User: The target is a transcription regulator TrmB N-terminal domain-containing protein from Candidatus Thermoplasmatota.

Target sequence: MFDVRIRDGPRISPGDDLHLRVAKFLYKLGLARDRDLEDPASSAAVAVFEELLSGWRSLEELSSRVPRTTAYRLVERMRETGLVEEGKGEGRKRRYRVRGGDLDLALDFLETNVRVYLRILRMEAARLREGL

Starting nanobody, numbered sequentially along the chain: QVQLQESGGGLVQAGGSLRLSCAASGTIPILSLTGWYRQAPGKEREFVAAIANDGSTIYADSVKGRFTISRDNAKNTVYLQMNSLKPEDTAVYYCAVTVFLSGPGGEYDYWGQGTQVTVSS

The two are predicted to dock like this:
């Protein structure tokens, strides 16, 4: 199911380290919390997303960084935004990564889904007005 | 239900062109994204291009400027025009449709059976 939050948050600055850059990015999508901005190096969301930016990962591999139930919940939430994909890879183990291994491509997909959905909302609004 | 049939594959010399077609039968949902994927022997399936119902397009970096995806709504068909083909483009090309974007590979609602493209050096 496609489900994404969009919210305002602090912009990435040239002096930000990688963990803080990832935390700020995820924050704008409702995938990170205020405490992740305060301590991005300890953030489970940051750790999981950095792994998925680097390549295909199984839940077992992610579980070496964060508790398995946390990894599962975070991966499922990230998949709902469309930024993270599930694949089989080699063998039959489920693996996850940032879509296409390319964040710019993943954002192209996200933008397309949002734009199409907003068009549908306009059509639904017309139907709603007809019922009023 | 959507059924997808690819066509237009074949053997072509490097630098040549091919046009793939993906004919859909049935109703494609408004949120649908129709995409092309490819898989070479011994490699993972990879994204090539996609087109949304509003006509917007998405391309993998490896094909930008050489491939063009398009749609003919009257024929319910999506095309992939492949120009300046390279031996590295050799693969089975698959058409796929999804209602909600959840990812290339394994998460699409409908897949075609594939069409072979072979680019000789």
């Amino acid at each position: 199911m496609f489900d994404v939050r969009i919210r305002d948050g602090p912009r990435i600055s040239p002096g930000d380290d990688l963990h803080l850059r990832v935390a700020k990015f995820l924050y704008k999508l409702g995938l990170a919390r205020d405490r992740d901005l305060e301590d991005p190096a300890s953030s489970a969301a940051v750790a999981v997303f950095e792994e998925l930016l680097s390549g295909w990962r199984s839940l077992e591999e992610l579980s070496s960084r964060v508790p398995r139930t946390t990894a599962y919940r975070l991966v499922e939430r990230m998949r709902e935004t469309g930024l993270v994909e599930e694949g089989k890879g080699e063998g039959r183990k489920r693996r996850y990564r940032v879509r296409g291994g390319d964040l710019d491509l993943a954002l192209d997909f996200l933008e397309t889904n949002v734009r199409v959905y907003l068009r549908i909302l306009r059509m639904e609004a017309a139907r709603l007005r007809e019922g009023l | 239900q959507v059924q997808l049939q690819e066509s237009g594959g074949g053997l072509v010399q490097a630098g040549g062109s091919l046009r793939l077609s993906c004919a859909a039968s049935g109703t494609i949902p408004i949120l649908s994204l129709t995409g092309w994927y490819r898989q070479a022997p011994g490699k993972e399936r990879e994204f090539v291009a996609a087109i949304a119902n509003d006509g917007s397009t998405i391309y993998a970096d490896s094909v930008k400027g050489r491939f063009t995806i398009s749609r003919d709504n009257a024929k319910n068909t999506v095309y992939l025009q492949m120009n300046s083909l390279k031996p590295e483009d050799t693969a089975v090309y698959y058409c796929a449709v999804t209602v909600f974007l959840s990812g290339p590979g394994g998460e699409y609602d409908y897949w075609g059976q594939g069409t072979q493209v072979t680019v000789s050096s």

Model: All structures and outcomes here are computed predictions, untested by experiment.

User: The first trial combines p.Leu33Ile in CDR1 with p.Leu101Val and p.Ser102Gly in CDR3. Leu33 rests against target Phe109, Leu101 against target Asn113, and Ser102 has no steady partner. Tell me plainly whether this helps or harms binding.

Model: It harms predicted binding badly, and no reliable complex emerges. Reshaping two contacting leucines may spoil the fit, but the three mutations cannot be separated. The starting design remains the template, the best so far, on which each trial builds.

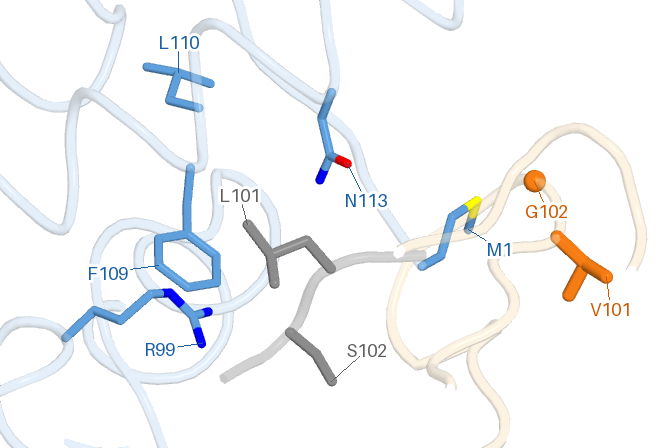
p.Leu101Val and p.Ser102Gly laid onto the template's pose near target Arg99, Phe109 and Asn113, with old side chains gray, new ones orange and target residues blue. These views use one predicted model apiece and draw its polar contacts as dashes; the discussion ignores those that don't recur across predictions.

User: In CDR2, Asp54 forms a salt bridge with target Arg115 and touches Arg119, while Ile58 lies against target Asp108 and Phe109. CDR3's Pro104 grazes target Arg99. Would p.Asp54Lys, p.Ile58Leu and p.Pro104Leu strengthen the grip?

Model: No, the predicted grip weakens sharply, with no dependable placement. Lysine brings positive charge toward two target arginines, a plausible problem, though the other mutations may contribute.

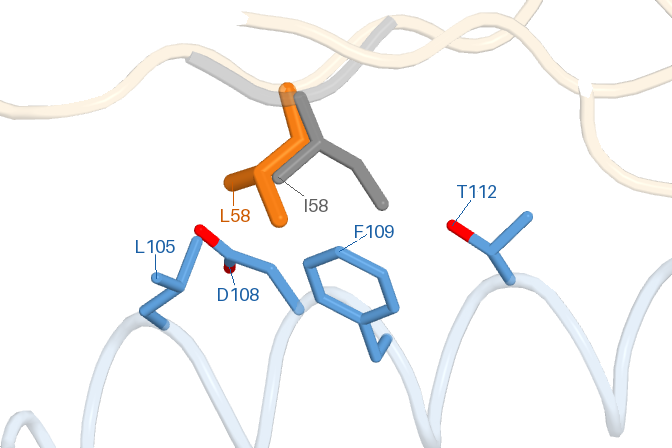
p.Ile58Leu laid onto the template's pose beside target Leu105, Asp108, Phe109 and Thr112.

User: CDR1's Leu31 nestles against target Val116, Tyr117 and Ile120. Is the p.Leu31Trp variant stronger or weaker than the template?

Model: Neither, it is predicted to be about on par. Tryptophan keeps target Ile120 and reaches Met123, but gives up Val116 and Tyr117. It seems to trade one hydrophobic patch for another, and Leu31 stays.

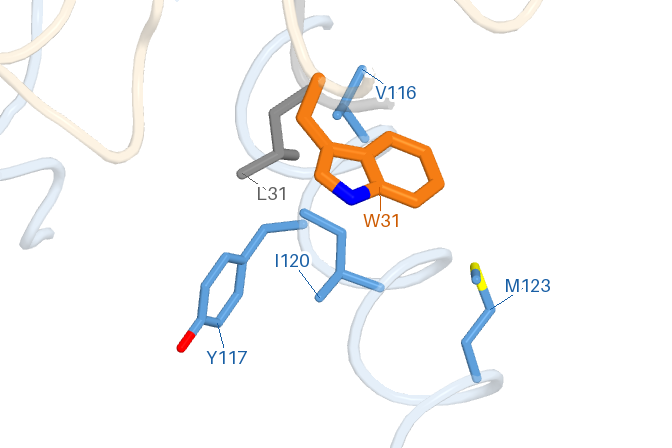
p.Leu31Trp with target Val116, Tyr117, Ile120 and Met123.

User: Its neighbor Ile30 touches target Ile120 and Met123. Is binding gained or reduced with p.Ile30Arg?

Model: Reduced, in the prediction, and the binder's position becomes uncertain. A charged side chain probably suits these greasy helix residues poorly.

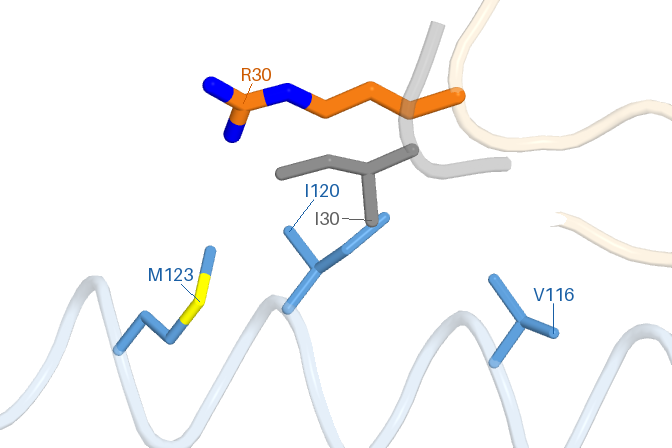
p.Ile30Arg with target Val116, Ile120 and Met123.

User: CDR2's Ala52 just brushes target Thr112 and Val116. In CDR3, Leu101 meets target Asn113 and Gly103 has no lasting contact. For p.Ala52Val, p.Leu101Tyr and p.Gly103Asp together, which way does binding move?

Model: Downward: predicted binding deteriorates greatly, leaving no trustworthy arrangement. Added bulk could crowd the target's helix, or losing glycine could restrict the loop. This trial cannot say which.

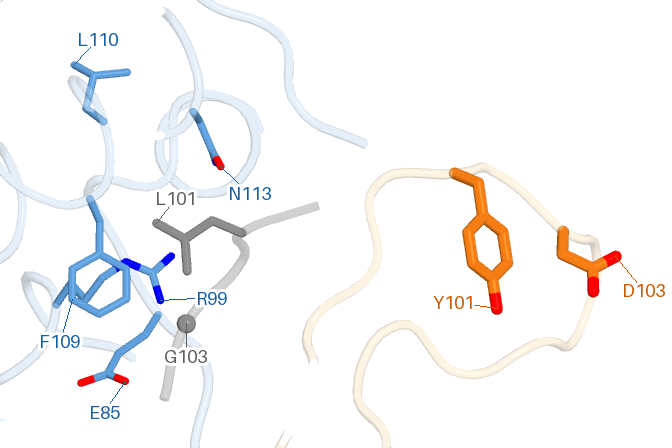
p.Leu101Tyr and p.Gly103Asp laid onto the template's pose near target Glu85, Arg99, Phe109 and Asn113.

User: Ile30 touches target Ile120 and Met123, Asp54 pairs with target Arg115 and meets Arg119, and CDR2's Tyr59 skims target Leu105. So if I introduce p.Ile30Val, p.Asp54Gly and p.Tyr59Phe, does binding go down?

Model: Yes, predicted binding drops steeply, and the complex is unresolved. Glycine cannot make the salt bridge, which makes it a suspect, although it is not tested alone.

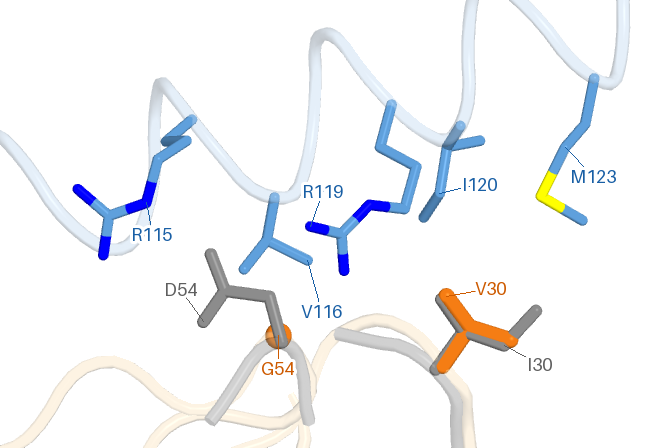
p.Asp54Gly and p.Ile30Val laid onto the template's pose beside target Arg115, Arg119, Ile120 and Met123.

User: Within CDR3, Leu101 leans on target Asn113, Gly103 holds nothing steadily, and Pro104 grazes target Arg99. Do p.Leu101Ser, p.Gly103Asp and p.Pro104Val help or harm?

Model: They harm predicted binding severely, with no convincing placement. Replacing both a glycine and a proline may reshape the loop, while serine offers less packing surface than leucine. No single mutation can be blamed. The template is still the starting design.

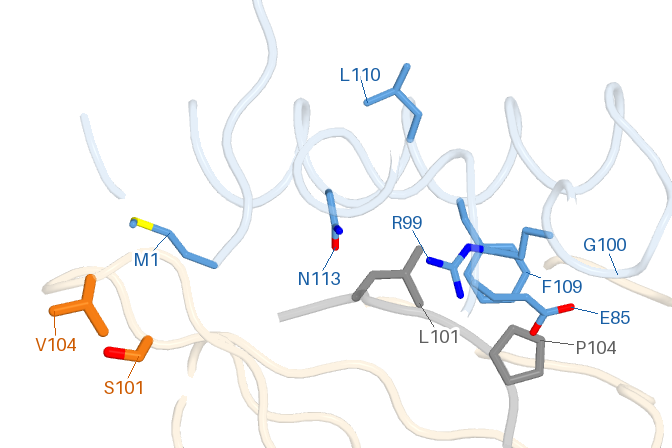
p.Leu101Ser and p.Pro104Val laid onto the template's pose near target Glu85, Arg99, Phe109 and Asn113.

User: Ile58 sits against target Asp108 and Phe109. Would p.Ile58Val alone strengthen the grip?

Model: No, the predicted grip is much weaker, and the binder finds no reliable seat. Valine is only one carbon smaller, so this spot appears to need isoleucine's reach. The earlier loss involving leucine here is compatible with a shape requirement, but does not establish one.

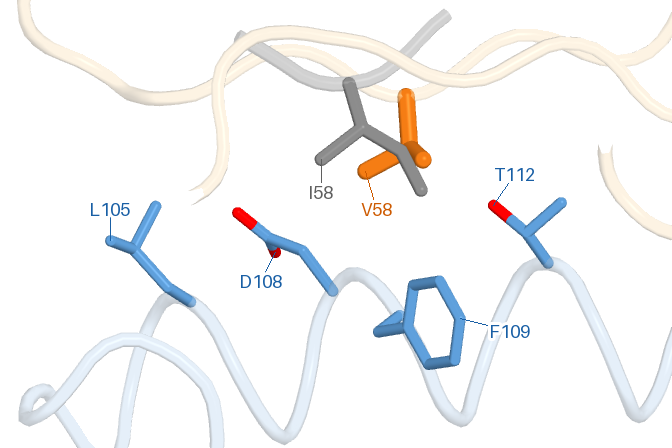
p.Ile58Val with target Leu105, Asp108, Phe109 and Thr112.

User: Take the same substitution at Ile30, which contacts target Ile120 and Met123. Is p.Ile30Val alone stronger or weaker than the template?

Model: Neither, the prediction is about level, and Ile30 stays. Valine keeps target Ile120 but loses Met123, and binder Glu107 no longer sits near the like-charged target Glu86. Given the arginine result, hydrophobic character seems to matter more here than exact size. The earlier loss involving p.Ile30Val probably needed p.Asp54Gly, p.Tyr59Phe or both.

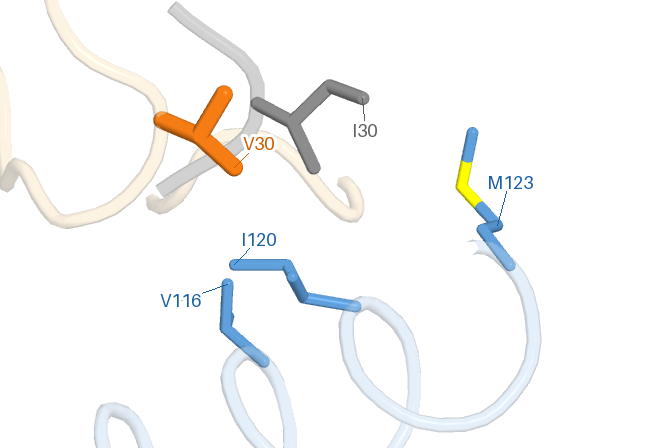
p.Ile30Val with target Val116, Ile120 and Met123.

User: Ala52 makes only glancing contact with target Thr112 and Val116. Is binding gained or reduced with p.Ala52His?

Model: Predicted binding is reduced, with no well-defined complex. There may be too little room for a ring against this helix, which would also fit the loss in the trial containing valine here.

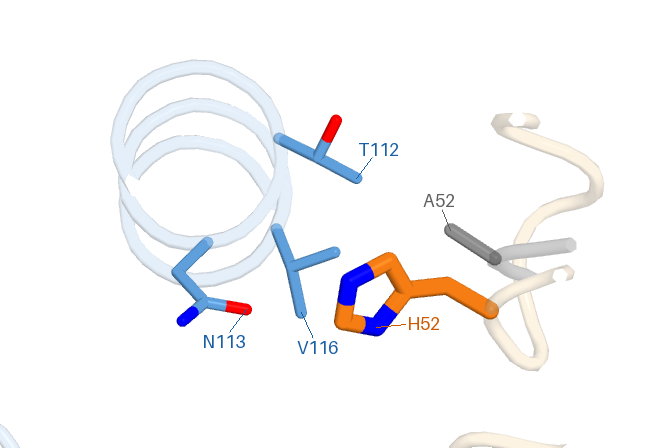
p.Ala52His with target Thr112, Asn113 and Val116.

User: Gly105 in the binder's CDR3 has no steady target partner. For p.Gly105Asn, indicate the direction of any change.

Model: No directional change is predicted. Asparagine finds no lasting partner either, so the position seems to tolerate a side chain without profiting from this one. The template stays.

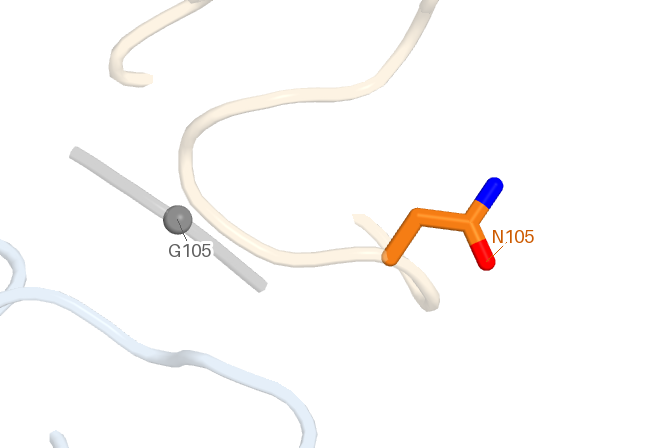
p.Gly105Asn with the old binder laid onto the new pose and no target residue close enough to draw.

User: CDR2's Asn53 brushes target Arg119, Leu101 rests on target Asn113, and Gly105 is unpartnered. So if I introduce p.Asn53Tyr, p.Leu101Ile and p.Gly105Arg, does binding go down?

Model: No, predicted binding goes up, and this becomes the template. Tyr53 only skims target Val116, Ile101 grazes target Met1, and Arg105 has no steady contact.

The binder shifts, however. Its Leu31 reaches target Phe2, its Tyr108 meets target Arg79, and its Arg45 makes a backbone hydrogen bond to target Arg97. Two like-charge pairings disappear, binder Asp61 with target Asp102 and binder Glu107 with target Glu86, as does Glu107's salt bridge to target Arg79. The gain may come from this repositioning, and no one mutation can take the credit.

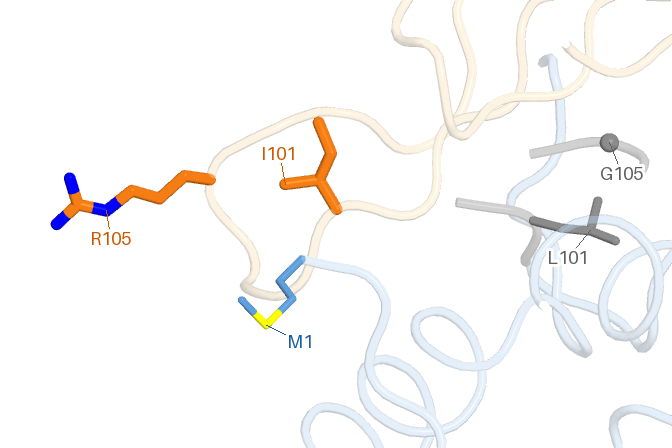
p.Leu101Ile and p.Gly105Arg near target Met1, with the old binder laid onto the new pose.

User: CDR1's Leu33 lies against target Phe109. Tell me plainly whether p.Leu33Tyr helps or harms.

Model: It helps predicted binding greatly and joins the template. Tyr33 presses against target Phe109 and Thr112, and hydrogen-bonds to Asn113 and the backbone of Phe109. A ring tipped with a hydroxyl likely suits this partly hydrophobic, partly polar stretch of helix.

The binder moves again. Its Glu44 makes a salt bridge with target Arg95, and its Phe100 a backbone hydrogen bond with target Arg99. In exchange, Leu31 leaves target Phe2 and Val116, Arg45 loses its bond, and Asp61 again nears target Asp102.

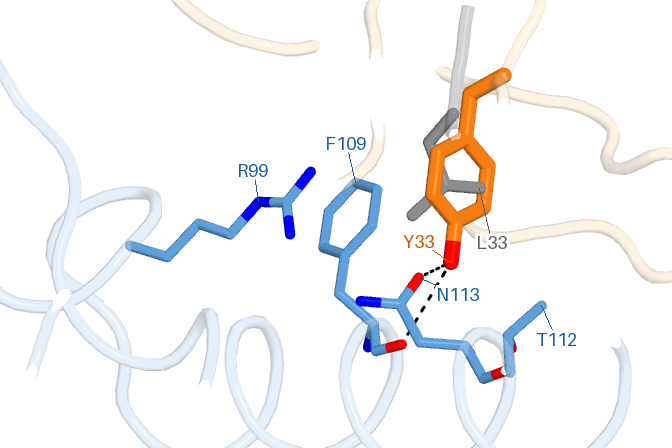
p.Leu33Tyr with target Arg99, Phe109, Thr112 and Asn113.

User: CDR2's Ser56 hydrogen-bonds to target Arg115. Would p.Ser56Arg strengthen the grip?

Model: No, the predicted grip weakens greatly. Arg56 finds no steady partner and the binder shifts. Leu31 regains target Val116, but Ile30 leaves target Ile120, and Tyr33 loses target Thr112 and its bond to Phe109's backbone. Bulk and positive charge near target Arg115 may push the binder out of place. Ser56 stays.

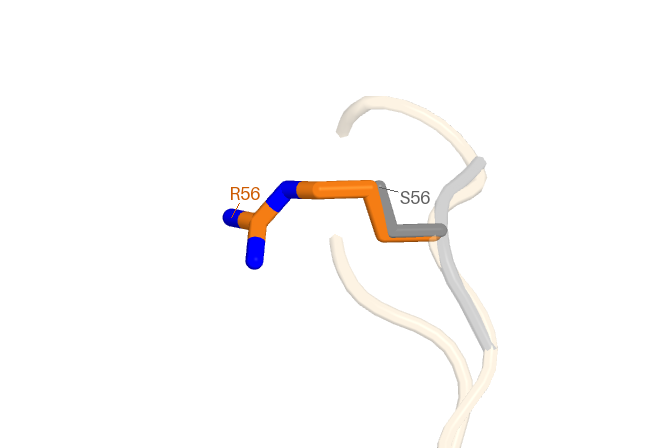
p.Ser56Arg with the old binder laid onto the new pose and no target residue close enough to draw.

User: The binder's Val99, in CDR3, only brushes the target's Arg99. Is p.Val99Pro stronger or weaker than the template?

Model: Stronger, by prediction, so it is carried forward. Proline touches target Arg99 just as lightly, so contacts do not explain the gain. It may stiffen the loop in a useful shape.

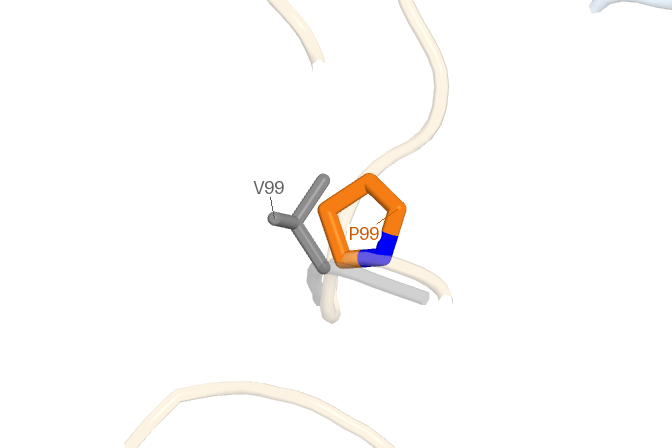
p.Val99Pro, with no target residue close enough to draw.

User: Tyr33 touches target Phe109 and Thr112 and bonds to Asn113 and Phe109's backbone. Ile101 now lies against target Phe2, Arg79 and Glu80. Ser102 bonds through its backbone to target Arg79, and also to the backbone of target Glu86. Is binding gained or reduced with p.Tyr33Ile, p.Ile101Leu and p.Ser102Gly?

Model: Greatly reduced, in the prediction, so the template stands. The binder repositions: Ile33 meets target Val116, Leu101 moves to target Phe109 and Thr112 with a backbone bond to Asn113, and Gly102 makes a backbone bond to target Arg99. Binder Leu31 trades target Tyr117 for Arg119 and Met123, and Glu44's salt bridge breaks. The new contacts apparently cannot replace the old, though blame cannot be divided here.

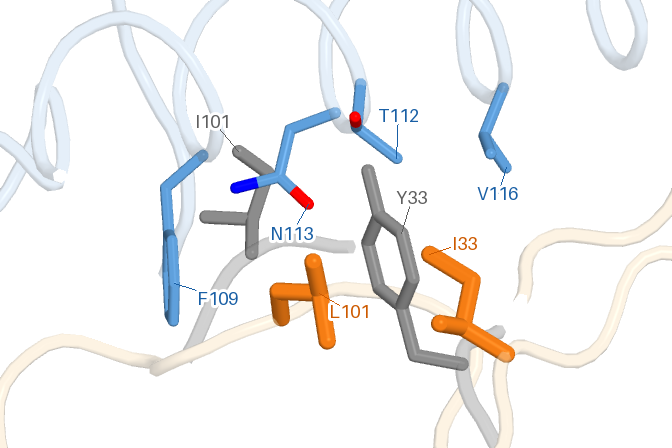
p.Ile101Leu and p.Tyr33Ile beside target Phe109, Thr112, Asn113 and Val116, with the old binder laid onto the new pose.

User: For p.Tyr33Ile alone, replacing that same partner of target Phe109, Thr112 and Asn113, which way does binding move?

Model: Downward: predicted binding deteriorates sharply, and Tyr33 stays. Ile33 merely grazes target Asn113. As the binder shifts, its Glu44 settles against target Trp56 and Tyr53 against target Val116, but Phe100 loses target Tyr117 and its bond to Arg99, and Ile101 leaves target Arg79. This mutation alone suffices for a large loss, probably because isoleucine, like the original leucine, lacks tyrosine's reach and hydroxyl.

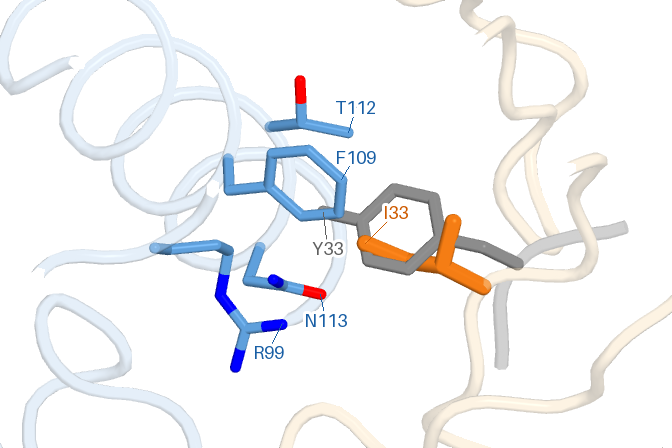
p.Tyr33Ile with target Arg99, Phe109, Thr112 and Asn113.

User: Which design is best overall, and what does this target want?

Model: The best carries p.Leu33Tyr, p.Asn53Tyr, p.Val99Pro, p.Leu101Ile and p.Gly105Arg. It is predicted to bind far better than the start, with a confidently modelled interface.

Its sequence: QVQLQESGGGLVQAGGSLRLSCAASGTIPILSYTGWYRQAPGKEREFVAAIAYDGSTIYADSVKGRFTISRDNAKNTVYLQMNSLKPEDTAVYYCAVTPFISGPRGEYDYWGQGTQVTVSS

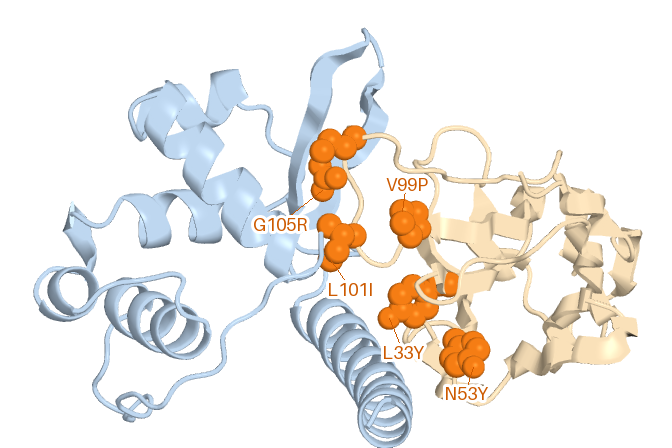
The whole final complex, with the target pale blue, the binder pale orange and side chains that differ from the start as orange spheres.

The predictions favor close coverage of the target helix running through Phe109 to Ile120. The clearest preferences are tyrosine at binder position 33, combining packing with hydrogen bonds, and isoleucine at 58, against target Asp108 and Phe109. Hydrophobic residues at binder positions 30 and 31 cover target Ile120 and Tyr117, with some freedom in size.

In CDR3, proline is favored at 99. Phe100 lies along target Asn113, Val116 and Tyr117, while Ile101 and Ser102 engage the region around target Arg79, though their separate worth is untested. The same caution applies to framework Phe47, against target Leu105 and Phe109, and Glu44, bonded to target Trp56 and Arg95.

The predictions argue against arginine at binder positions 30 and 56, histidine at 52, valine at 58 and isoleucine at 33. Less certainly, they favor keeping Asp54, which finishes against target Val116 and Arg119, and keeping positive charge away from target Arg115 and Arg119.